Student: The target is a DUF4177 domain-containing protein from Cyanophyceae. Where does the minibinder sit on it?

Tutor: It pairs with an edge of the target's β-sheet and lays a helix across the sheet's face. All structures and binding effects here are computed, and only experiments could confirm them.

Student: The target sequence is: MMQRFEYLTVYANAKGEYQTSTGIWRNMNHLGDLGWELISVVNDSSELVAFFKRSLPSDNQIIESDRS

The starting binder, our first reference, is: SEIVVVSFVAVVEAEGLTEAERRRIAEREVRRAVEILERLSREGRIRPPGFAPGGTLDLSNPRVRRVVDSDGVPLVIYAYEYTAIRPRRR

Modelled complex:
């Protein structure tokens, strides 16, 4: 496995917002501007939960891709 | 089997918190994120790419970076390594 991912899980609402660590709602586009890609929104115990992924850069991914 | 390594991330607002408080929040959020993702994955409700349930979350050495979002809010992003074993697929 050479591709690495980061996962971010946040509470979401129907307005396209995510909940910050202090409970404030912000537009998910702010996460998109940081490179996060929404992969799913699910209902978990009456709360919407959004999952985002971000591919780690494989610039000179010297650790894994050069010699595998 | 193959080893799968992914990161679980917490995004914590930087203002008004000490480093220790931010770290504590980040660890709590990442633990919850793993728990939810494993449960929903096992129940077949989500199929996250590159993820396998039953792994180990390492809280001891997060990658930390500071960014400012598009509203000008300073954030600290914590990325924690999660390692699991997955049956090989072709």

Suppose the binder acquires E2D. Glu2, in its first strand, has no lasting target contact. What happens?

Tutor: Probably little change in predicted binding. Asp2 finds no steady partner either, which may be why shortening the acid hardly matters.

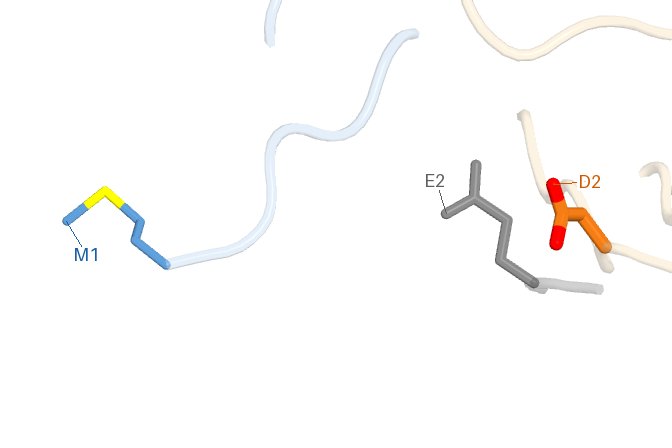
E2D near target Met1, with the old side chain gray, the new one orange and the target blue. Here and below, any dashes link polar atoms that lie close in one sampled model; the description keeps to bonds found in a majority of the models.

Student: Binder Val9 rests against target Glu6 and Trp36 and pairs its backbone with Tyr7. Which way does V9M move binding?

Tutor: Downward, the predictions say. The mutant cannot be placed reliably, so its contacts are unknown. Methionine may be too long here, and it lacks the β-branching that suits valine to strands.

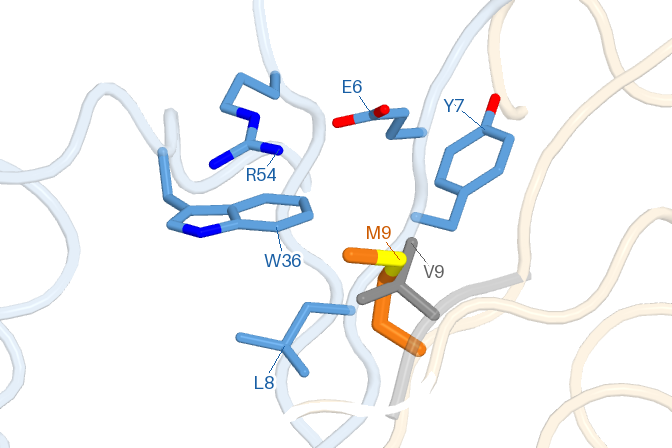
V9M with target Glu6, Tyr7, Leu8, Trp36 and Arg54.

Student: Binder Val12 touches target Ser21. Does V12K favour or disfavour the complex?

Tutor: Neither, as modelled. Lys12 only grazes Ser21, and the binder shifts, losing first-strand contacts while gaining helix contacts that perhaps compensate.

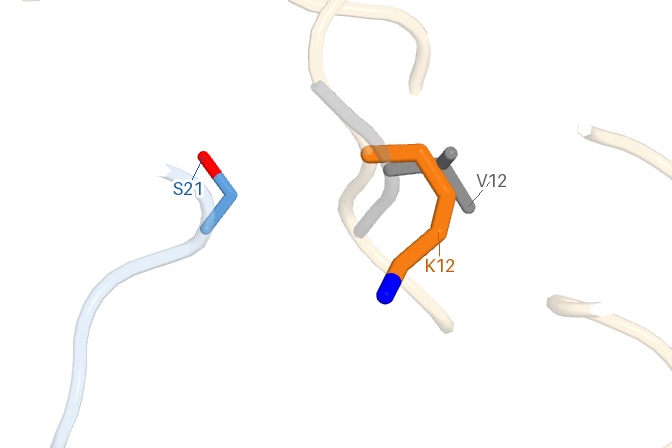
V12K near target Ser21, with the old binder laid onto the new pose.

Student: Binder Val11 sits against target Leu8. Is the V11L mutant stronger than the reference?

Tutor: Yes, it is predicted to be stronger, and it becomes the reference. Leu11 keeps that contact and adds a backbone hydrogen bond to target Ser21, although binder Glu13 lets go of Thr20 and Ser21. The longer hydrophobic side chain may fill the space better.

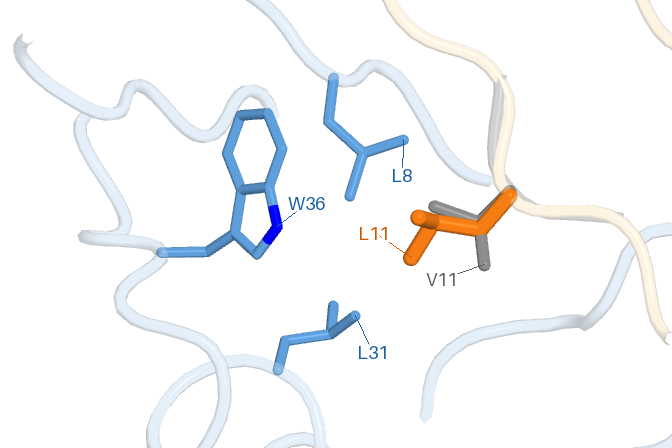
V11L with target Leu8, Leu31 and Trp36.

Student: Ile46, in a binder loop, leans on target Phe51. Does binding survive I46W intact?

Tutor: Yes, it is computed to stay intact. Trp46 also reaches target Ile39 and Ser40, so there seems to be room for a ring but no reward. Ile46 stays.

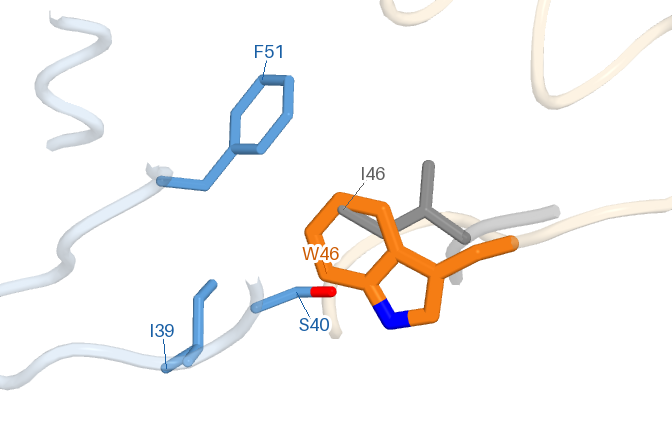
I46W with target Ile39, Ser40 and Phe51.

Student: Ile36, in the binder's helix, also meets target Phe51. Should I36L be avoided?

Tutor: Not necessarily; it is predicted to be neutral. Leu36 touches target Asp44 and Val49 as well as Phe51, but the two isomers probably offer similar hydrophobic cover. The reference is unchanged.

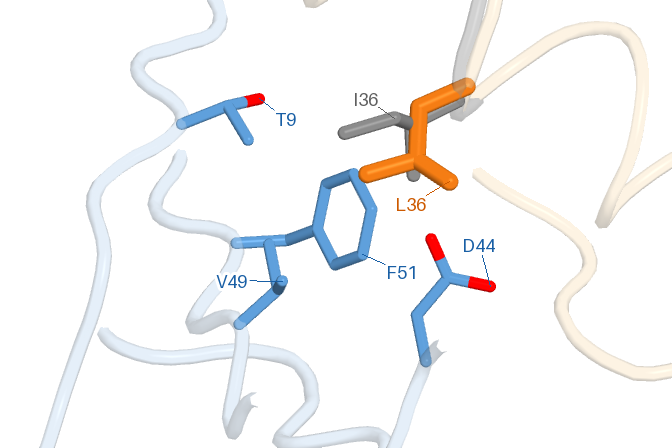
I36L with target Thr9, Asp44, Val49 and Phe51.

Student: Back at binder Ile46, against target Phe51, what would I46L do?

Tutor: Little change is expected, so it is not kept. Leu46 only brushes target Ser40 and Phe51. Taken with tryptophan, this suggests that the exact hydrophobic shape matters little here.

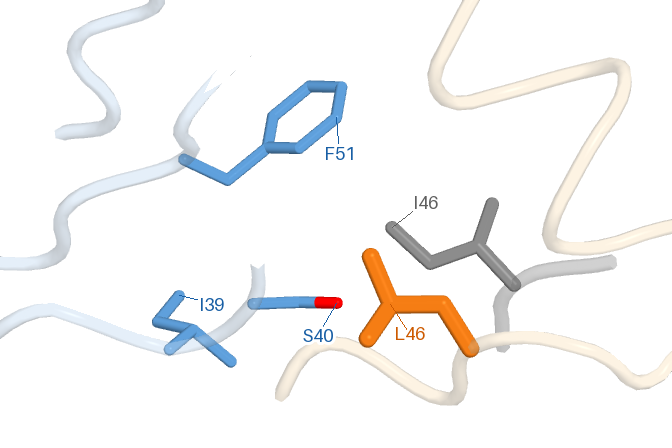
I46L with target Ile39, Ser40 and Phe51.

Student: Pro48, in the same loop, lies on target Tyr7. If the reference acquires P48L, where does binding go?

Tutor: Upward, by prediction, and the mutation is carried forward. Leu48 keeps Tyr7 and extends to target Ile39 and Phe51, plausibly covering a hydrophobic patch that proline's compact ring cannot span.

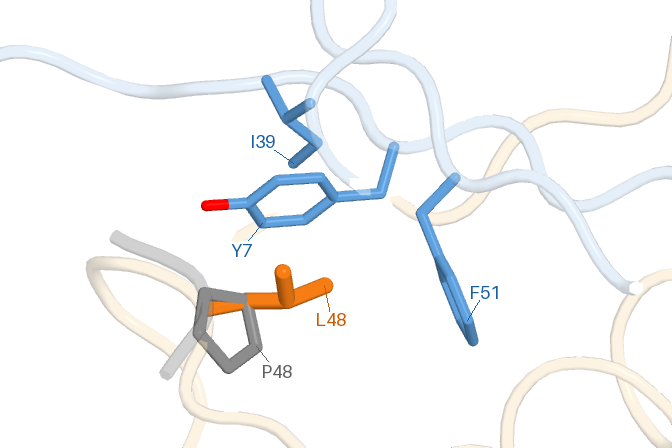
P48L with target Tyr7, Ile39 and Phe51.

Student: Glu81, in the binder's fourth strand, forms a salt bridge with target Arg4. Is the complex favoured or disfavoured by E81D?

Tutor: Neither, in the predictions. Asp81 keeps the bridge, so the flexible arginine apparently accommodates either length. Glu81 stays.

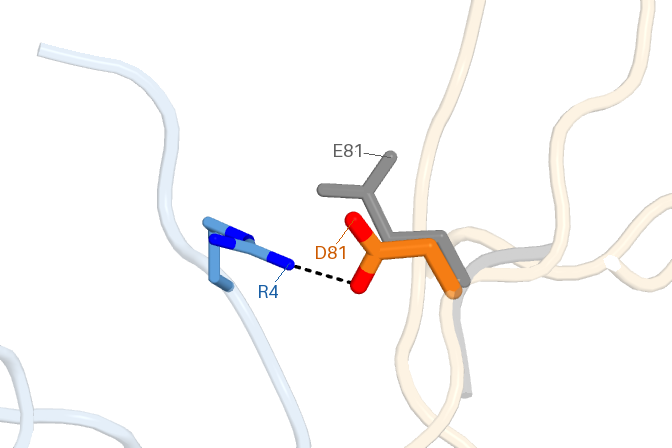
E81D with target Arg4.

Student: Binder Leu48 now contacts target Tyr7, Ile39 and Phe51. Is the L48K mutant a stronger binder?

Tutor: No, it is modelled as weaker. Lys48 reaches the same residues and even hydrogen-bonds to target Ser40, but that probably cannot repay the cost of drawing a charge out of water into a hydrophobic patch.

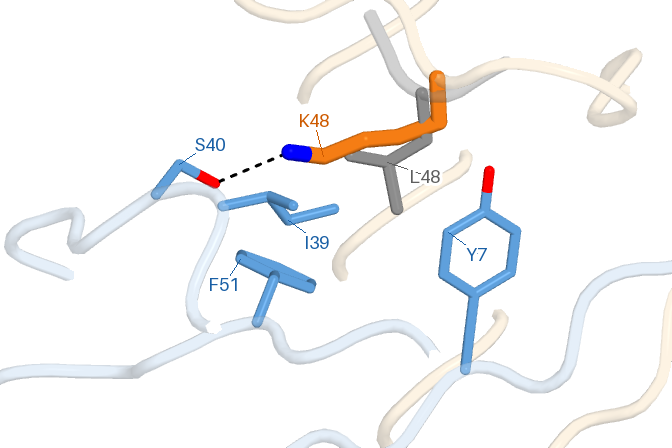
L48K with target Tyr7, Ile39, Ser40 and Phe51.

Student: In the binder's helix, Glu29 touches target Ser21, and Leu37 touches target Phe51. Does binding survive E29D with L37A?

Tutor: Yes, and it is predicted to improve, so both enter the reference. Asp29 hydrogen-bonds to Ser21, and binder Arg28 bonds to that serine's backbone. Ala37 scarcely reaches Phe51, and binder Leu48 loses target Ile39. The new polar contacts may outweigh the lost packing, but neither mutation can be credited alone.

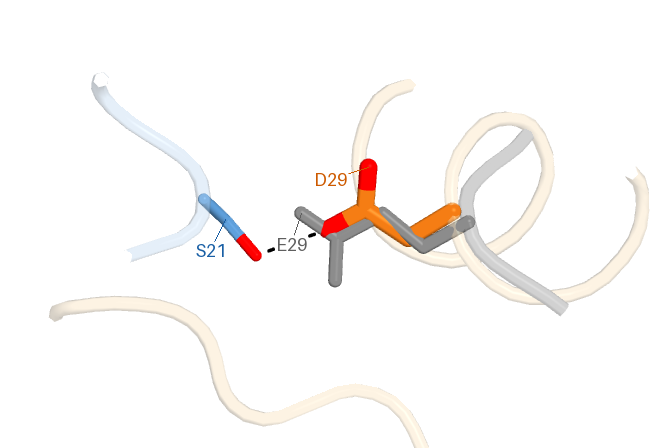
E29D with target Ser21.

Student: Along that helix, Arg32 lies against target Tyr11, and Leu40 against target Val42 and Phe51. Should R32V with L40S be avoided?

Tutor: Not necessarily; the computed effect is neutral, and the reference stands. Both smaller side chains make only glancing contact. Binder Ile36 picks up target Asp44 and Val49, however, which might offset the loss.

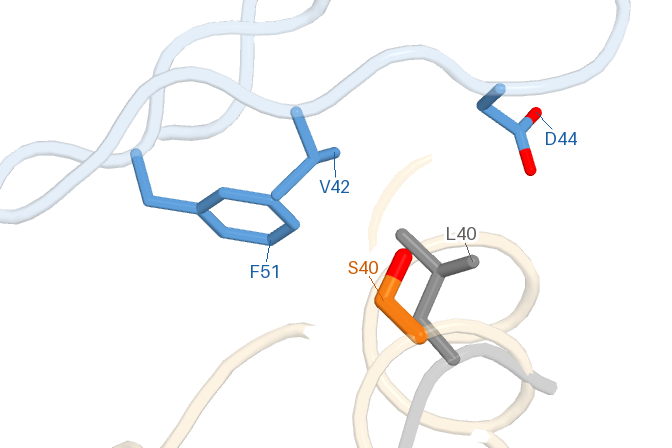
L40S with target Val42, Asp44 and Phe51.

Student: Ser70, in a binder loop, touches and hydrogen-bonds to target Asp33. Suppose S70R is introduced. What happens?

Tutor: Predicted binding hardly changes, so Ser70 stays. Arg70 forms a salt bridge with Asp33, perhaps worth no more than the hydrogen bond it replaces once water competes.

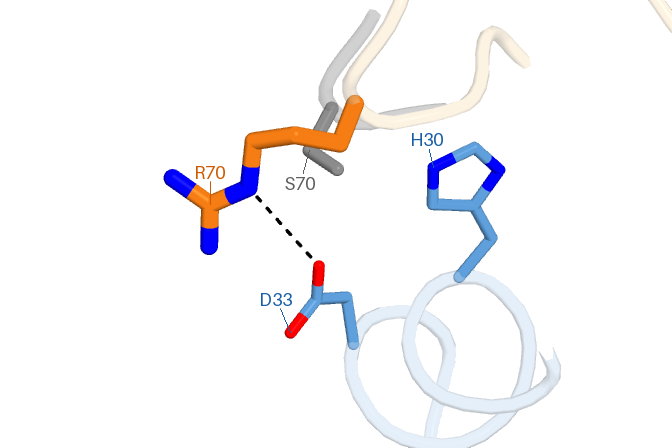
S70R with target His30 and Asp33.

Student: Beside that Ser70 contact, binder Asp71 forms a salt bridge with target Arg26 and both touches and hydrogen-bonds to His30. Which way would S70D with D71N move binding?

Tutor: Probably nowhere; the prediction stays flat, and neither is kept. Both new residues hydrogen-bond to His30, but position 71 loses its bridge and Asp70 sits near the like charge of target Asp33. The contacts don't explain why this costs so little.

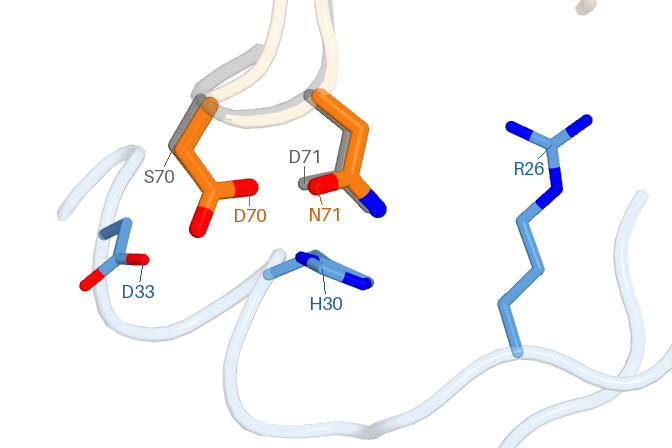
S70D and D71N with target Arg26, His30 and Asp33.

Student: Leu17, in another binder loop, only skims target Thr22. Does L17Y favour complex formation?

Tutor: Formation is expected to be unaffected, so Leu17 remains. Tyr17 settles against Thr22 and other contacts appear elsewhere, but covering this polar target loop seems to add little.

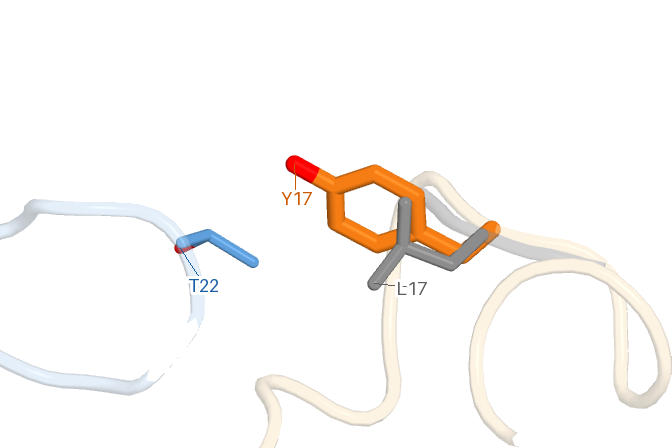
L17Y with target Thr22.

Student: Ile77, in the binder's fourth strand, has no consistent target partner. Is the I77E mutant stronger than the reference?

Tutor: Yes, stronger by prediction, and it is carried forward. Glu77 forms a salt bridge with target Arg54, while binder Arg65 loses its bridge to target Glu6. Arg65 lies near Arg54, so the new acid may also ease their repulsion.

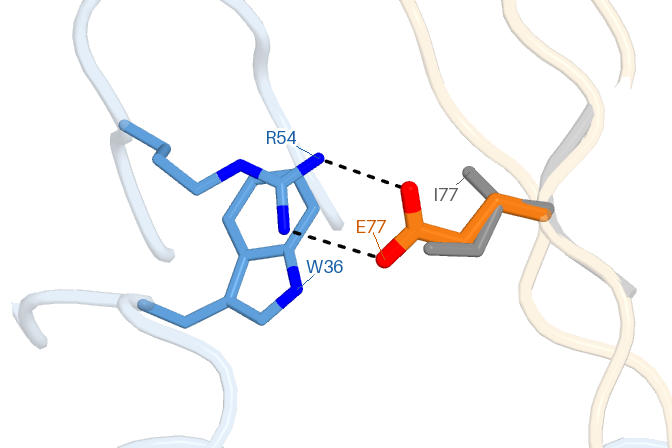
I77E with target Trp36 and Arg54.

Student: Which design ranks highest overall?

Tutor: The one with V11L, P48L, E29D, L37A and I77E, which is predicted to bind far better than the start. Its sequence is: SEIVVVSFVALVEAEGLTEAERRRIAERDVRRAVEIAERLSREGRIRLPGFAPGGTLDLSNPRVRRVVDSDGVPLVEYAYEYTAIRPRRR

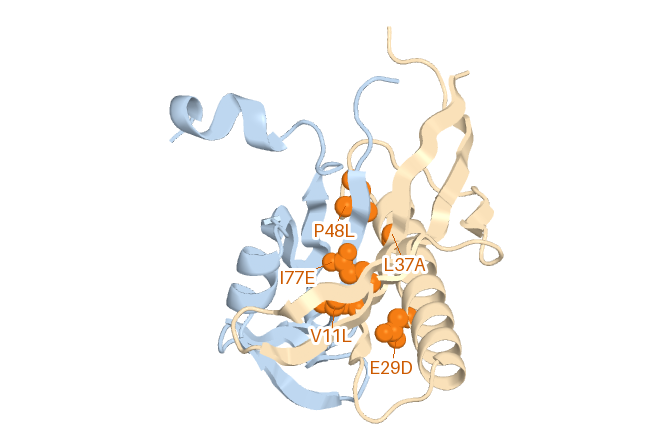
The final complex, with the target pale blue, the binder pale orange and side chains that differ from the start as orange spheres.

Student: What does this target want from a binder?

Tutor: The predictions favour a paired strand, with binder Ser7 and Val9 bonding to the target backbone at Phe5 and Tyr7, compact valine at 9 and leucine at 11. They also favour hydrophobic cover over target Tyr7 and Phe51, especially from binder Leu48, while positions 36 and 46 tolerate the other hydrophobic shapes tried.

Around that core, they favour binder Asp29 facing target Ser21, assessed only together with Ala37, and an acid at 77 facing target Arg54. Either acid suits position 81, opposite target Arg4. Extra bulk at binder positions 17 and 46 brings no expected gain, and the changes to avoid are methionine at 9 and lysine in the hydrophobic patch at 48.